# Varying a minibinder against a GNAT acetyltransferase

The starting design is a 78-residue minibinder that rests three strands against a GNAT family acetyltransferase from Archangiaceae.

Target sequence: MFPVENGQVKRLGADDAPALQSLLERCRDFLELTHEAPRPDEAEHFLANLPEGKTLEDKFVLGLYADGTSELAGVIDIVRHWPVRDEWIIGTFLLDPTHRNAGLGAHVHRQLEGWVRNQGATGLRLVVQQQNPGALRFWQRQGYTITGQTHQRTRTRENVIHLLHKPLGA

Starting design: NRYIKAAIWRYPGGVNLFVLVYDRKTGEALTDVLFPFDRPLSDIEVTLIDDDRSLLIRYRDVETGEYGSERHRLDIPD

Folding the sequences together gives this model.
Amino acid sequence: MFPVENGQVKRLGADDAPALQSLLERCRDFLELTHEAPRPDEAEHFLANLPEGKTLEDKFVLGLYADGTSELAGVIDIVRHWPVRDEWIIGTFLLDPTHRNAGLGAHVHRQLEGWVRNQGATGLRLVVQQQNPGALRFWQRQGYTITGQTHQRTRTRENVIHLLHKPLGA
Amino acid sequence: NRYIKAAIWRYPGGVNLFVLVYDRKTGEALTDVLFPFDRPLSDIEVTLIDDDRSLLIRYRDVETGEYGSERHRLDIPD
């Protein structure tokens, strides 16, 4: 798909579910800070999950493989032409804690941005939960701005979610 | 005089409903709103109400069969 320093990014498919499941389970403690623990079939749902009106042709589950290993060091879930034509939304951007270092996330995102821009993307979108200010700061450093917020209402609580957008120029 | 575009993302645990609001004369994007639901929904309908100042979201809870609605005042100038 595209190169990164000391690794490469490859598109994952159904045959990659075991490797992806392993990554998600290695990230369990991190995920429990922001999400629920991964289910035993989490990777299958992750690979198949689509917004309405999209097909698997529009969905890119991108695995990061570091040089010298066959283990996934990270995963990106990104969908093209959602919520509107020519915009892309990042559903997940996750790095294995054992492969995290200063600047890796920013570098990978910079390469991803170039790749989607070459495909005609005019903007990138994502959401960040308010209780995760570290993620918010990371995305703002990548050039995203808050365009709005929303309130998630569940039966037991209300969460605030920031909507972020980065325009991609020529 | 506004219009909306809605995009729906269904997943096993729920639904994310994304709504963009535009000025009808200029086509300019005025705001966007995300409605995350922690349960599966069907029959989702989003309309502008209150002289285009609010959104009305109506839906059916798939697991209970019950209908629901939510109102959301838009945070944009009249």

The binder's first two strands meet target loops at Asn49 to Glu52 and at Trp82 and Pro83. Its third strand reaches the target's Arg125, Leu163 and the stretch from Thr147 to Gln152. All structures and binding changes come from a model's assessment of each variant's interface, and none is measured. Each variant is compared with the baseline, the best design so far.

## Variant 1

Glutamine goes in place of the binder's Leu34, which lies against target Thr150 and Leu163. The edit is predicted to weaken binding. The binder can no longer be placed reliably, perhaps because a polar amide suits this partly hydrophobic patch poorly.

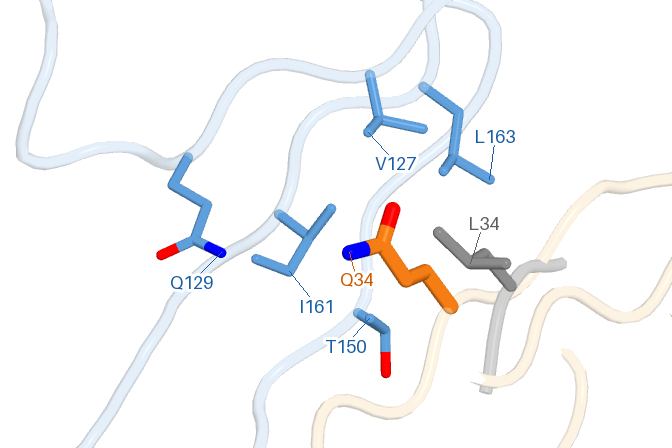
Glutamine (orange) in place of Leu34 (gray), with target residues including Thr150, Ile161 and Leu163 in blue. Each close-up shows one of several predicted models, with close polar atoms joined by dashes; only those that persist from model to model count as bonds in the text.

## Variant 2

The binder's Asp32 forms a salt bridge with target Arg125 and a hydrogen bond with Thr147. With lysine in its place, the modelled interface deteriorates. The binding arrangement becomes uncertain; lysine probably cannot reproduce the hydrogen bond and may repel the arginine.

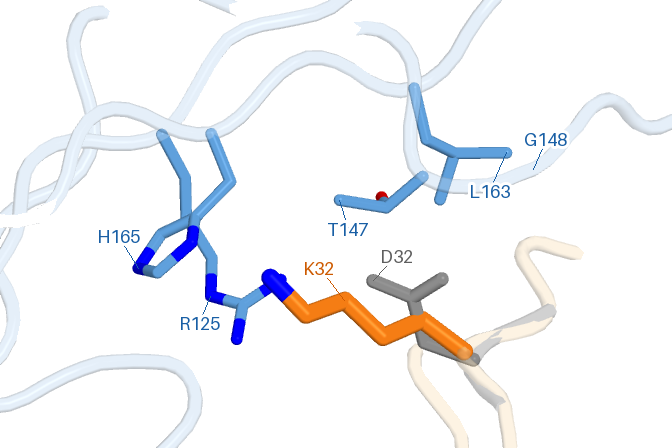
Lysine in place of Asp32, overlaid on the earlier pose beside target Arg125 and Thr147.

## Variant 3

This variant puts glutamine in place of Pro36, which contacts target Gln152. The modelled interface improves, and the edit is kept. Gln36 makes backbone hydrogen bonds with target His151 and Arg153, and binder Leu34 also pairs with His151. Proline lacks a backbone NH, so replacing it likely lets the strands pair further.

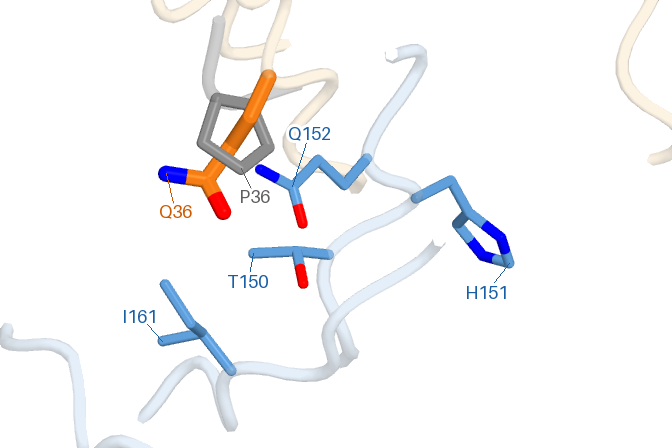
Glutamine in place of Pro36, near target His151 and Gln152.

## Variant 4

Valine stands in place of Ile57, a fifth-strand binder residue with no lasting target contact. This is predicted to stabilize the complex and becomes the baseline. Valine makes no lasting contact either. Binder Thr31 gains a hydrogen bond to target Thr147, while some contacts with target His151 and Arg153 disappear, leaving the gain unexplained.

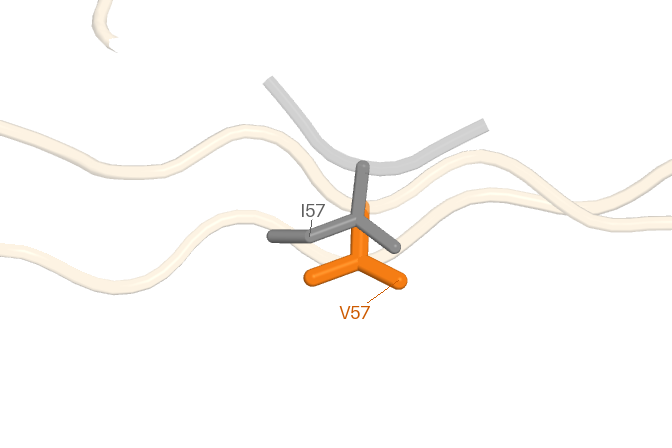
Valine in place of Ile57, with no target residue nearby.

## Variant 5

Proline goes in place of Leu20, where the binder's second strand meets target Pro83. Predicted binding is essentially unchanged, so the baseline stays. Proline only grazes the target, but new contacts elsewhere with target Thr150 and His151 may compensate.

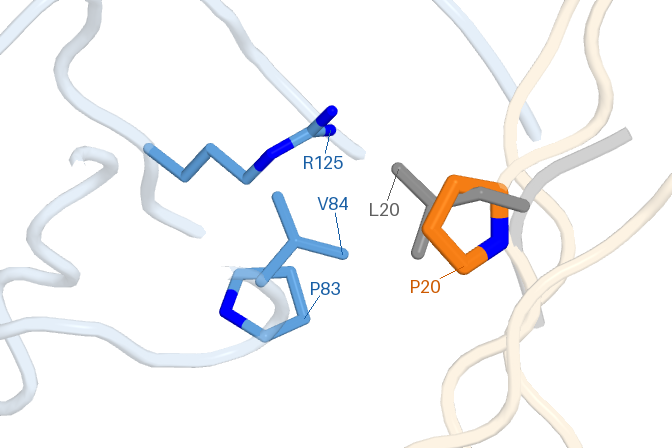
Proline in place of Leu20, near target Pro83, Val84 and Arg125.

## Variant 6

The binder's Arg10 forms a salt bridge with target Glu52. Methionine in its place is predicted to destabilize the complex. The neutral side chain merely brushes that loop, suggesting that the charge pair matters.

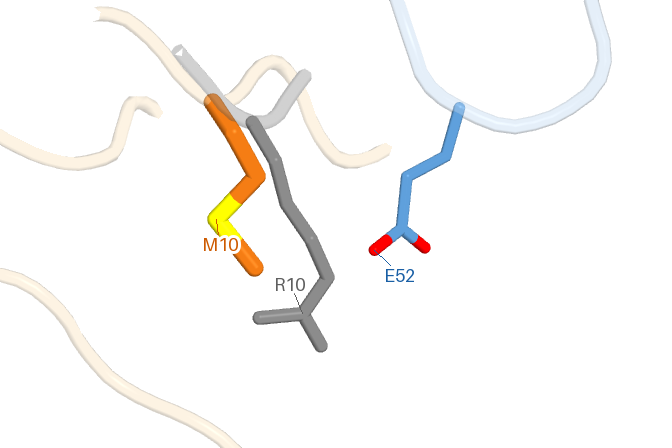
Methionine in place of Arg10, beside target Glu52.

## Variant 7

Valine in place of Leu34 comes with proline in place of Gln36. The leucine contacts target Thr150 and Leu163, and the glutamine contacts target Gln152. The modelled interface deteriorates sharply, and no dependable arrangement emerges. Proline may again interrupt strand pairing, though valine's share cannot be separated.

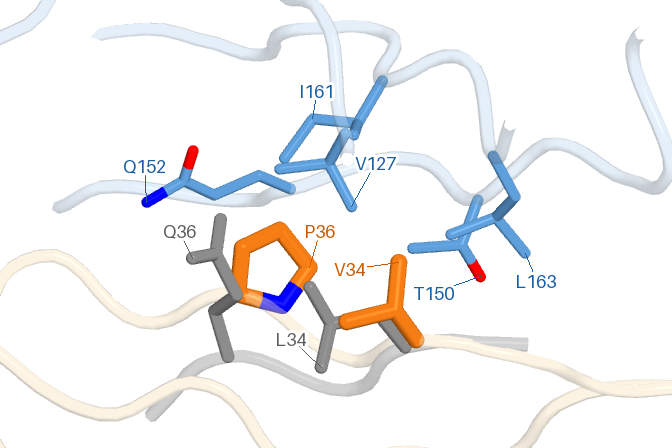
Valine in place of Leu34 and proline in place of Gln36, near target Thr150, Gln152 and Leu163.

## Variant 8

Alanine goes in place of both Glu28, in a binder loop, and His72, on its sixth strand. Neither touches the target consistently. The pair is predicted to strengthen binding, and both are carried forward. Ala72 settles against target His151, while binder Trp9, Phe18 and Asp32 reach target Ile89, Val127 and Gln149, respectively. Some contacts are lost too, suggesting a reseating that neither edit can claim alone.

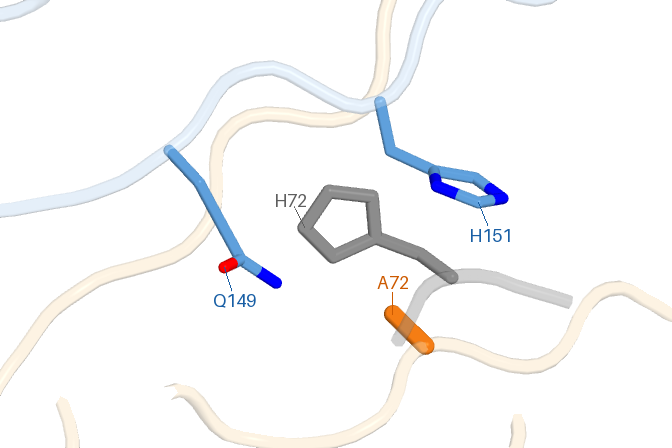
Alanine in place of His72, near target Gln149 and His151.

## Variant 9

Here glutamate is in place of the binder's Arg71, whose backbone hydrogen-bonds to target His151. Predicted binding weakens greatly. Glu71 hardly reaches the histidine, and the contacts with target Ile89 and Val127 vanish. Reversing the charge may shift how the binder sits.

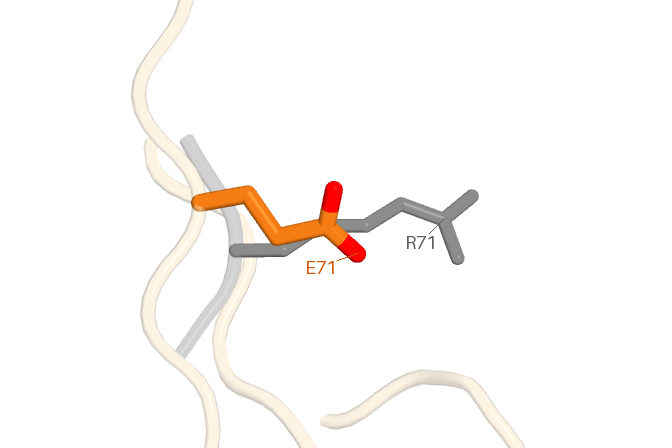
Glutamate in place of Arg71, with no target residue close enough to show.

## Variant 10

The binder's Leu34 now pairs its backbone with target Gln149 and His151 and touches Thr150 and Ile161. Isoleucine in its place is predicted to stabilize the complex and joins the baseline. It keeps those contacts and adds target His162 and Leu163. Binder Asp32 gains backbone pairing with target Thr147 but loses its salt bridge. Isoleucine's branched shape favors strands and probably fits this patch more closely.

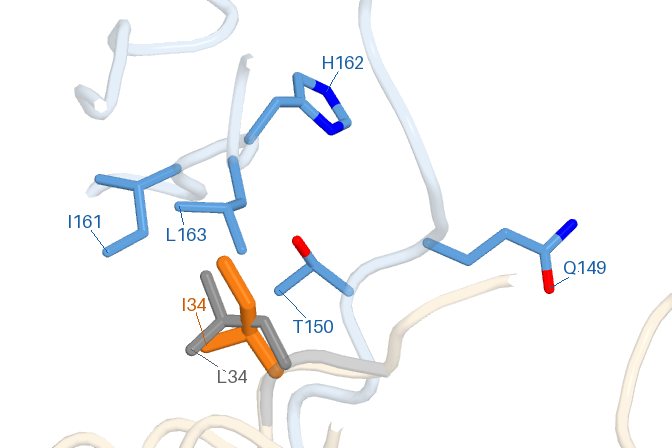
Isoleucine in place of Leu34, near target Thr150, Ile161, His162 and Leu163.

## Variant 11

Alanine goes in place of Thr31, which hydrogen-bonds to the backbone of target Thr147. The modelled interface deteriorates markedly. Alanine holds no lasting contact, and the missing hydroxyl is the likely cause. Binder Asp32 regains its salt bridge without rescuing the variant.

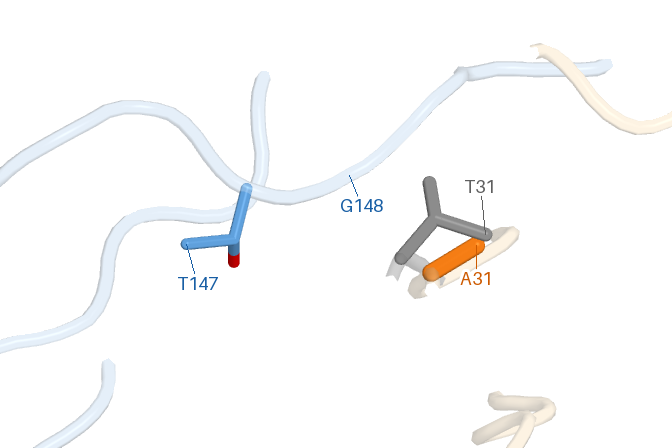
Alanine in place of Thr31, beside target Thr147 and Gly148.

## Variant 12

The edit is isoleucine in place of Asn16, a second-strand residue that just skims target Ile161. It is predicted to destabilize the complex severely. Ile16 has no persistent contact, and binder Thr31 and Asp32 lose their bonds to the backbone of target Thr147, so the effect appears indirect.

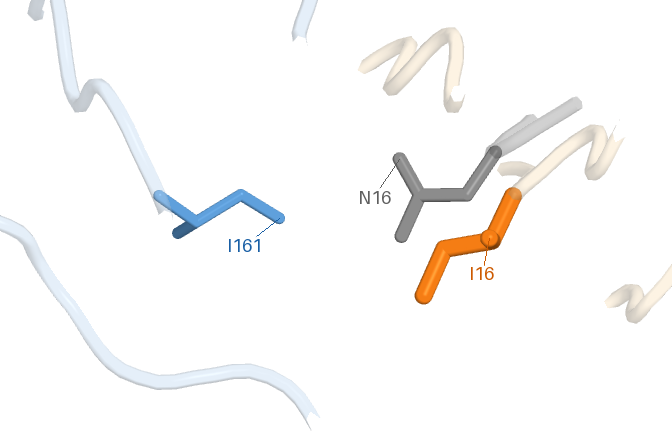
Isoleucine in place of Asn16, near target Ile161.

## Variant 13

The binder's Gln36 now pairs with target His151, while its side chain hydrogen-bonds to the backbone of target Asn159 and Ile161. Isoleucine in its place is predicted to weaken binding substantially. Local strand pairing survives, but a hydrocarbon cannot make the amide's bonds, which probably explains the loss.

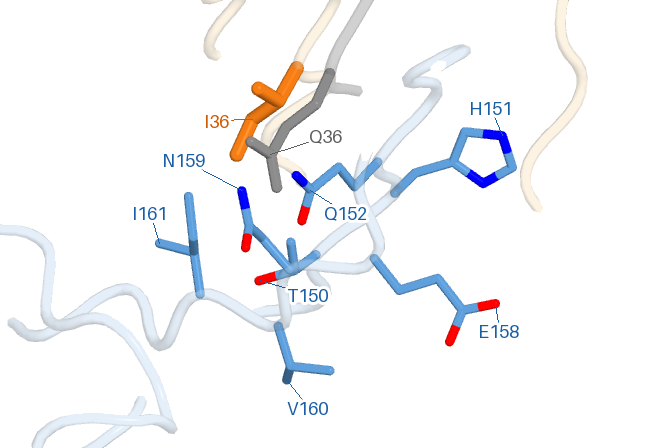
Isoleucine in place of Gln36, near target His151, Asn159 and Ile161.

## Variant 14

Leucine in place of Ile34 accompanies isoleucine in place of Gln36. Both original residues pair with target His151 and lie against Thr150 and Ile161. The modelled interface deteriorates steeply. Backbone pairing persists at both positions, but Leu34 rests only against target Leu163, and the amide's bonds are gone. Ile36 alone was already very costly, so leucine's contribution is unclear.

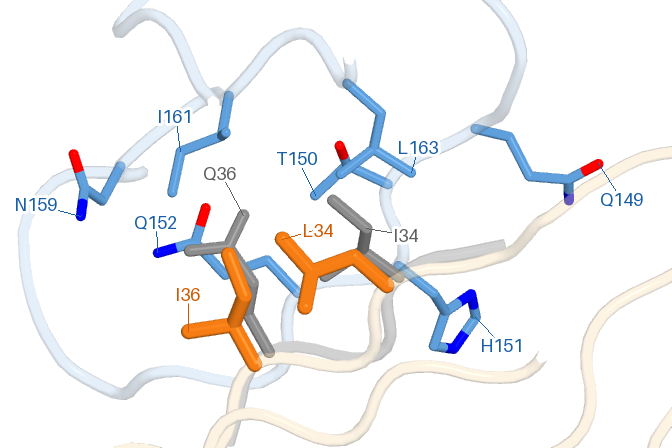
Leucine in place of Ile34 and isoleucine in place of Gln36, near target Thr150, Ile161 and Leu163.

## Variant 15

Tyrosine goes in place of Ile8, and threonine in place of Trp9. The isoleucine pairs with target Glu52, while the tryptophan spans target Asn49 to Pro51, Trp82 and Ile89. Together the edits are predicted to destabilize the complex greatly. Tyr8 loses the backbone pairing, and Thr9 touches only target Trp82. Losing the broad indole ring is a plausible cause, though neither edit is tested alone.

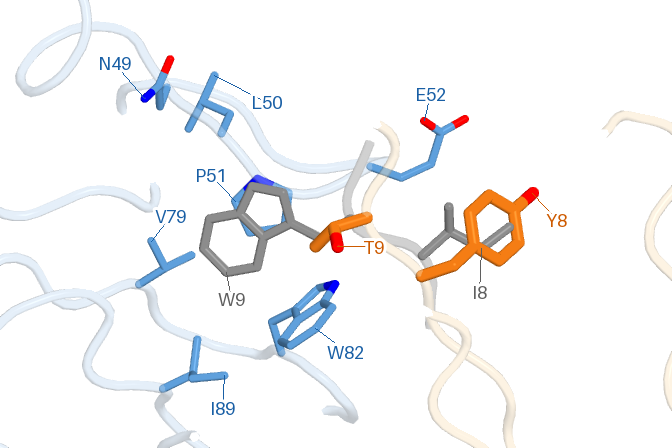
Tyrosine in place of Ile8 and threonine in place of Trp9, near target Asn49, Glu52 and Trp82.

## Variant 16

This variant has methionine in place of Gln36, whose amide bonds to the target backbone at Asn159 and Ile161. Predicted binding becomes far weaker. Methionine retains only packing against target Ile161, suggesting that similar length cannot substitute for hydrogen bonding.

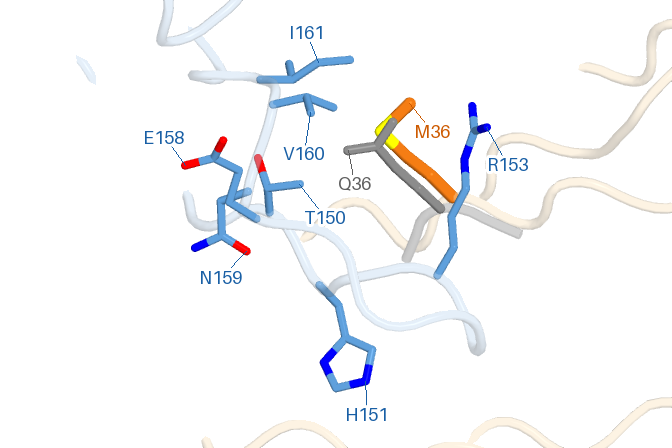
Methionine in place of Gln36, near target Asn159 and Ile161.

## Variant 17

The binder's Asp32 pairs with the target backbone at Thr147 and Gln149, and its side chain also bonds to Thr147. With leucine in its place, the modelled interface deteriorates heavily. Leucine lies against target Arg125 and Leu163, but both it and binder Thr31 lose their bonds to Thr147. This site seems to need a small hydrogen-bond acceptor.

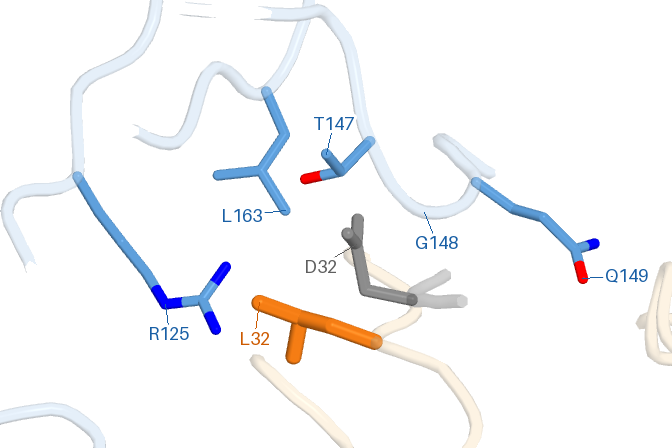
Leucine in place of Asp32, near target Arg125, Thr147 and Leu163.

## Variant 18

Proline goes in place of Asn16, which lightly contacts target Ile161. The edit is predicted to weaken binding sharply. Proline sits against that isoleucine, but the binder's first strand rearranges its contacts, and Trp9 leaves target Trp82. Proline may distort the second strand and displace its neighbor.

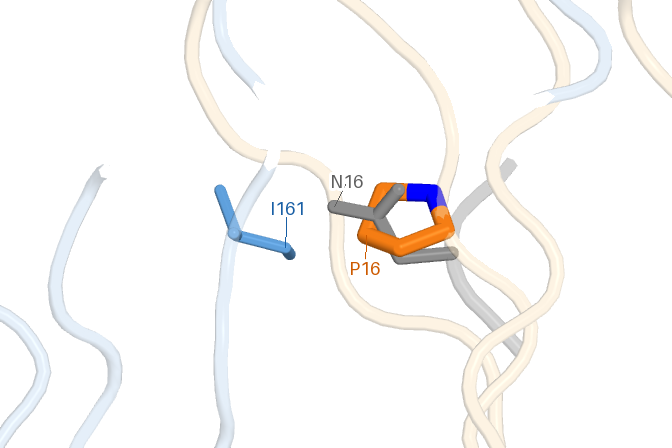
Proline in place of Asn16, beside target Ile161.

## What this target wants from a binder

Variant 10 is the best overall, with a confidently modelled interface and far stronger predicted binding than the start. It carries alanine in place of Glu28 and His72, isoleucine in place of Leu34, glutamine in place of Pro36 and valine in place of Ile57.

Final design: NRYIKAAIWRYPGGVNLFVLVYDRKTGAALTDVIFQFDRPLSDIEVTLIDDDRSLLVRYRDVETGEYGSERARLDIPD

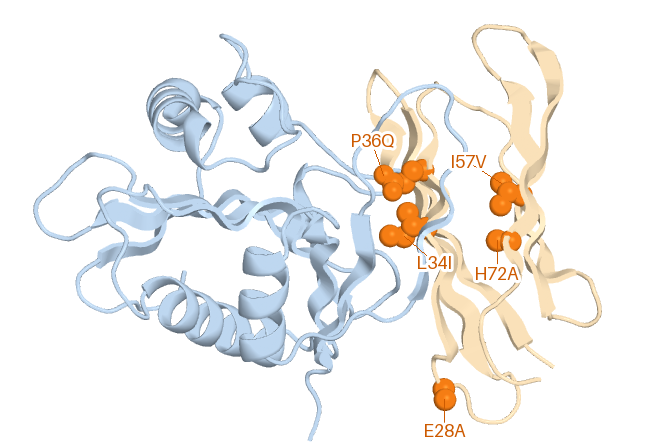
The final complex, with the target pale blue, the binder pale orange and the changed side chains as orange spheres.

The predictions favor a binder whose third strand pairs with the target from Thr147 to His151. Along that strand, they prefer a hydroxyl at 31 and aspartate at 32 for target Thr147, hydrophobic isoleucine at 34 for target Ile161 and Leu163, and glutamine's amide at 36 for the target backbone. On the first strand, they favor a positive charge at 10 facing target Glu52, and probably a large aromatic at 9.

They also favor keeping the binder's Asn16 and Arg71, along with Val57 and the alanine pair at 28 and 72, for less certain reasons. The changes to avoid are proline at 16 or 36, charge reversal at 32 or 71, glutamine at 34, and nonpolar side chains at 16, 31, 32 or 36.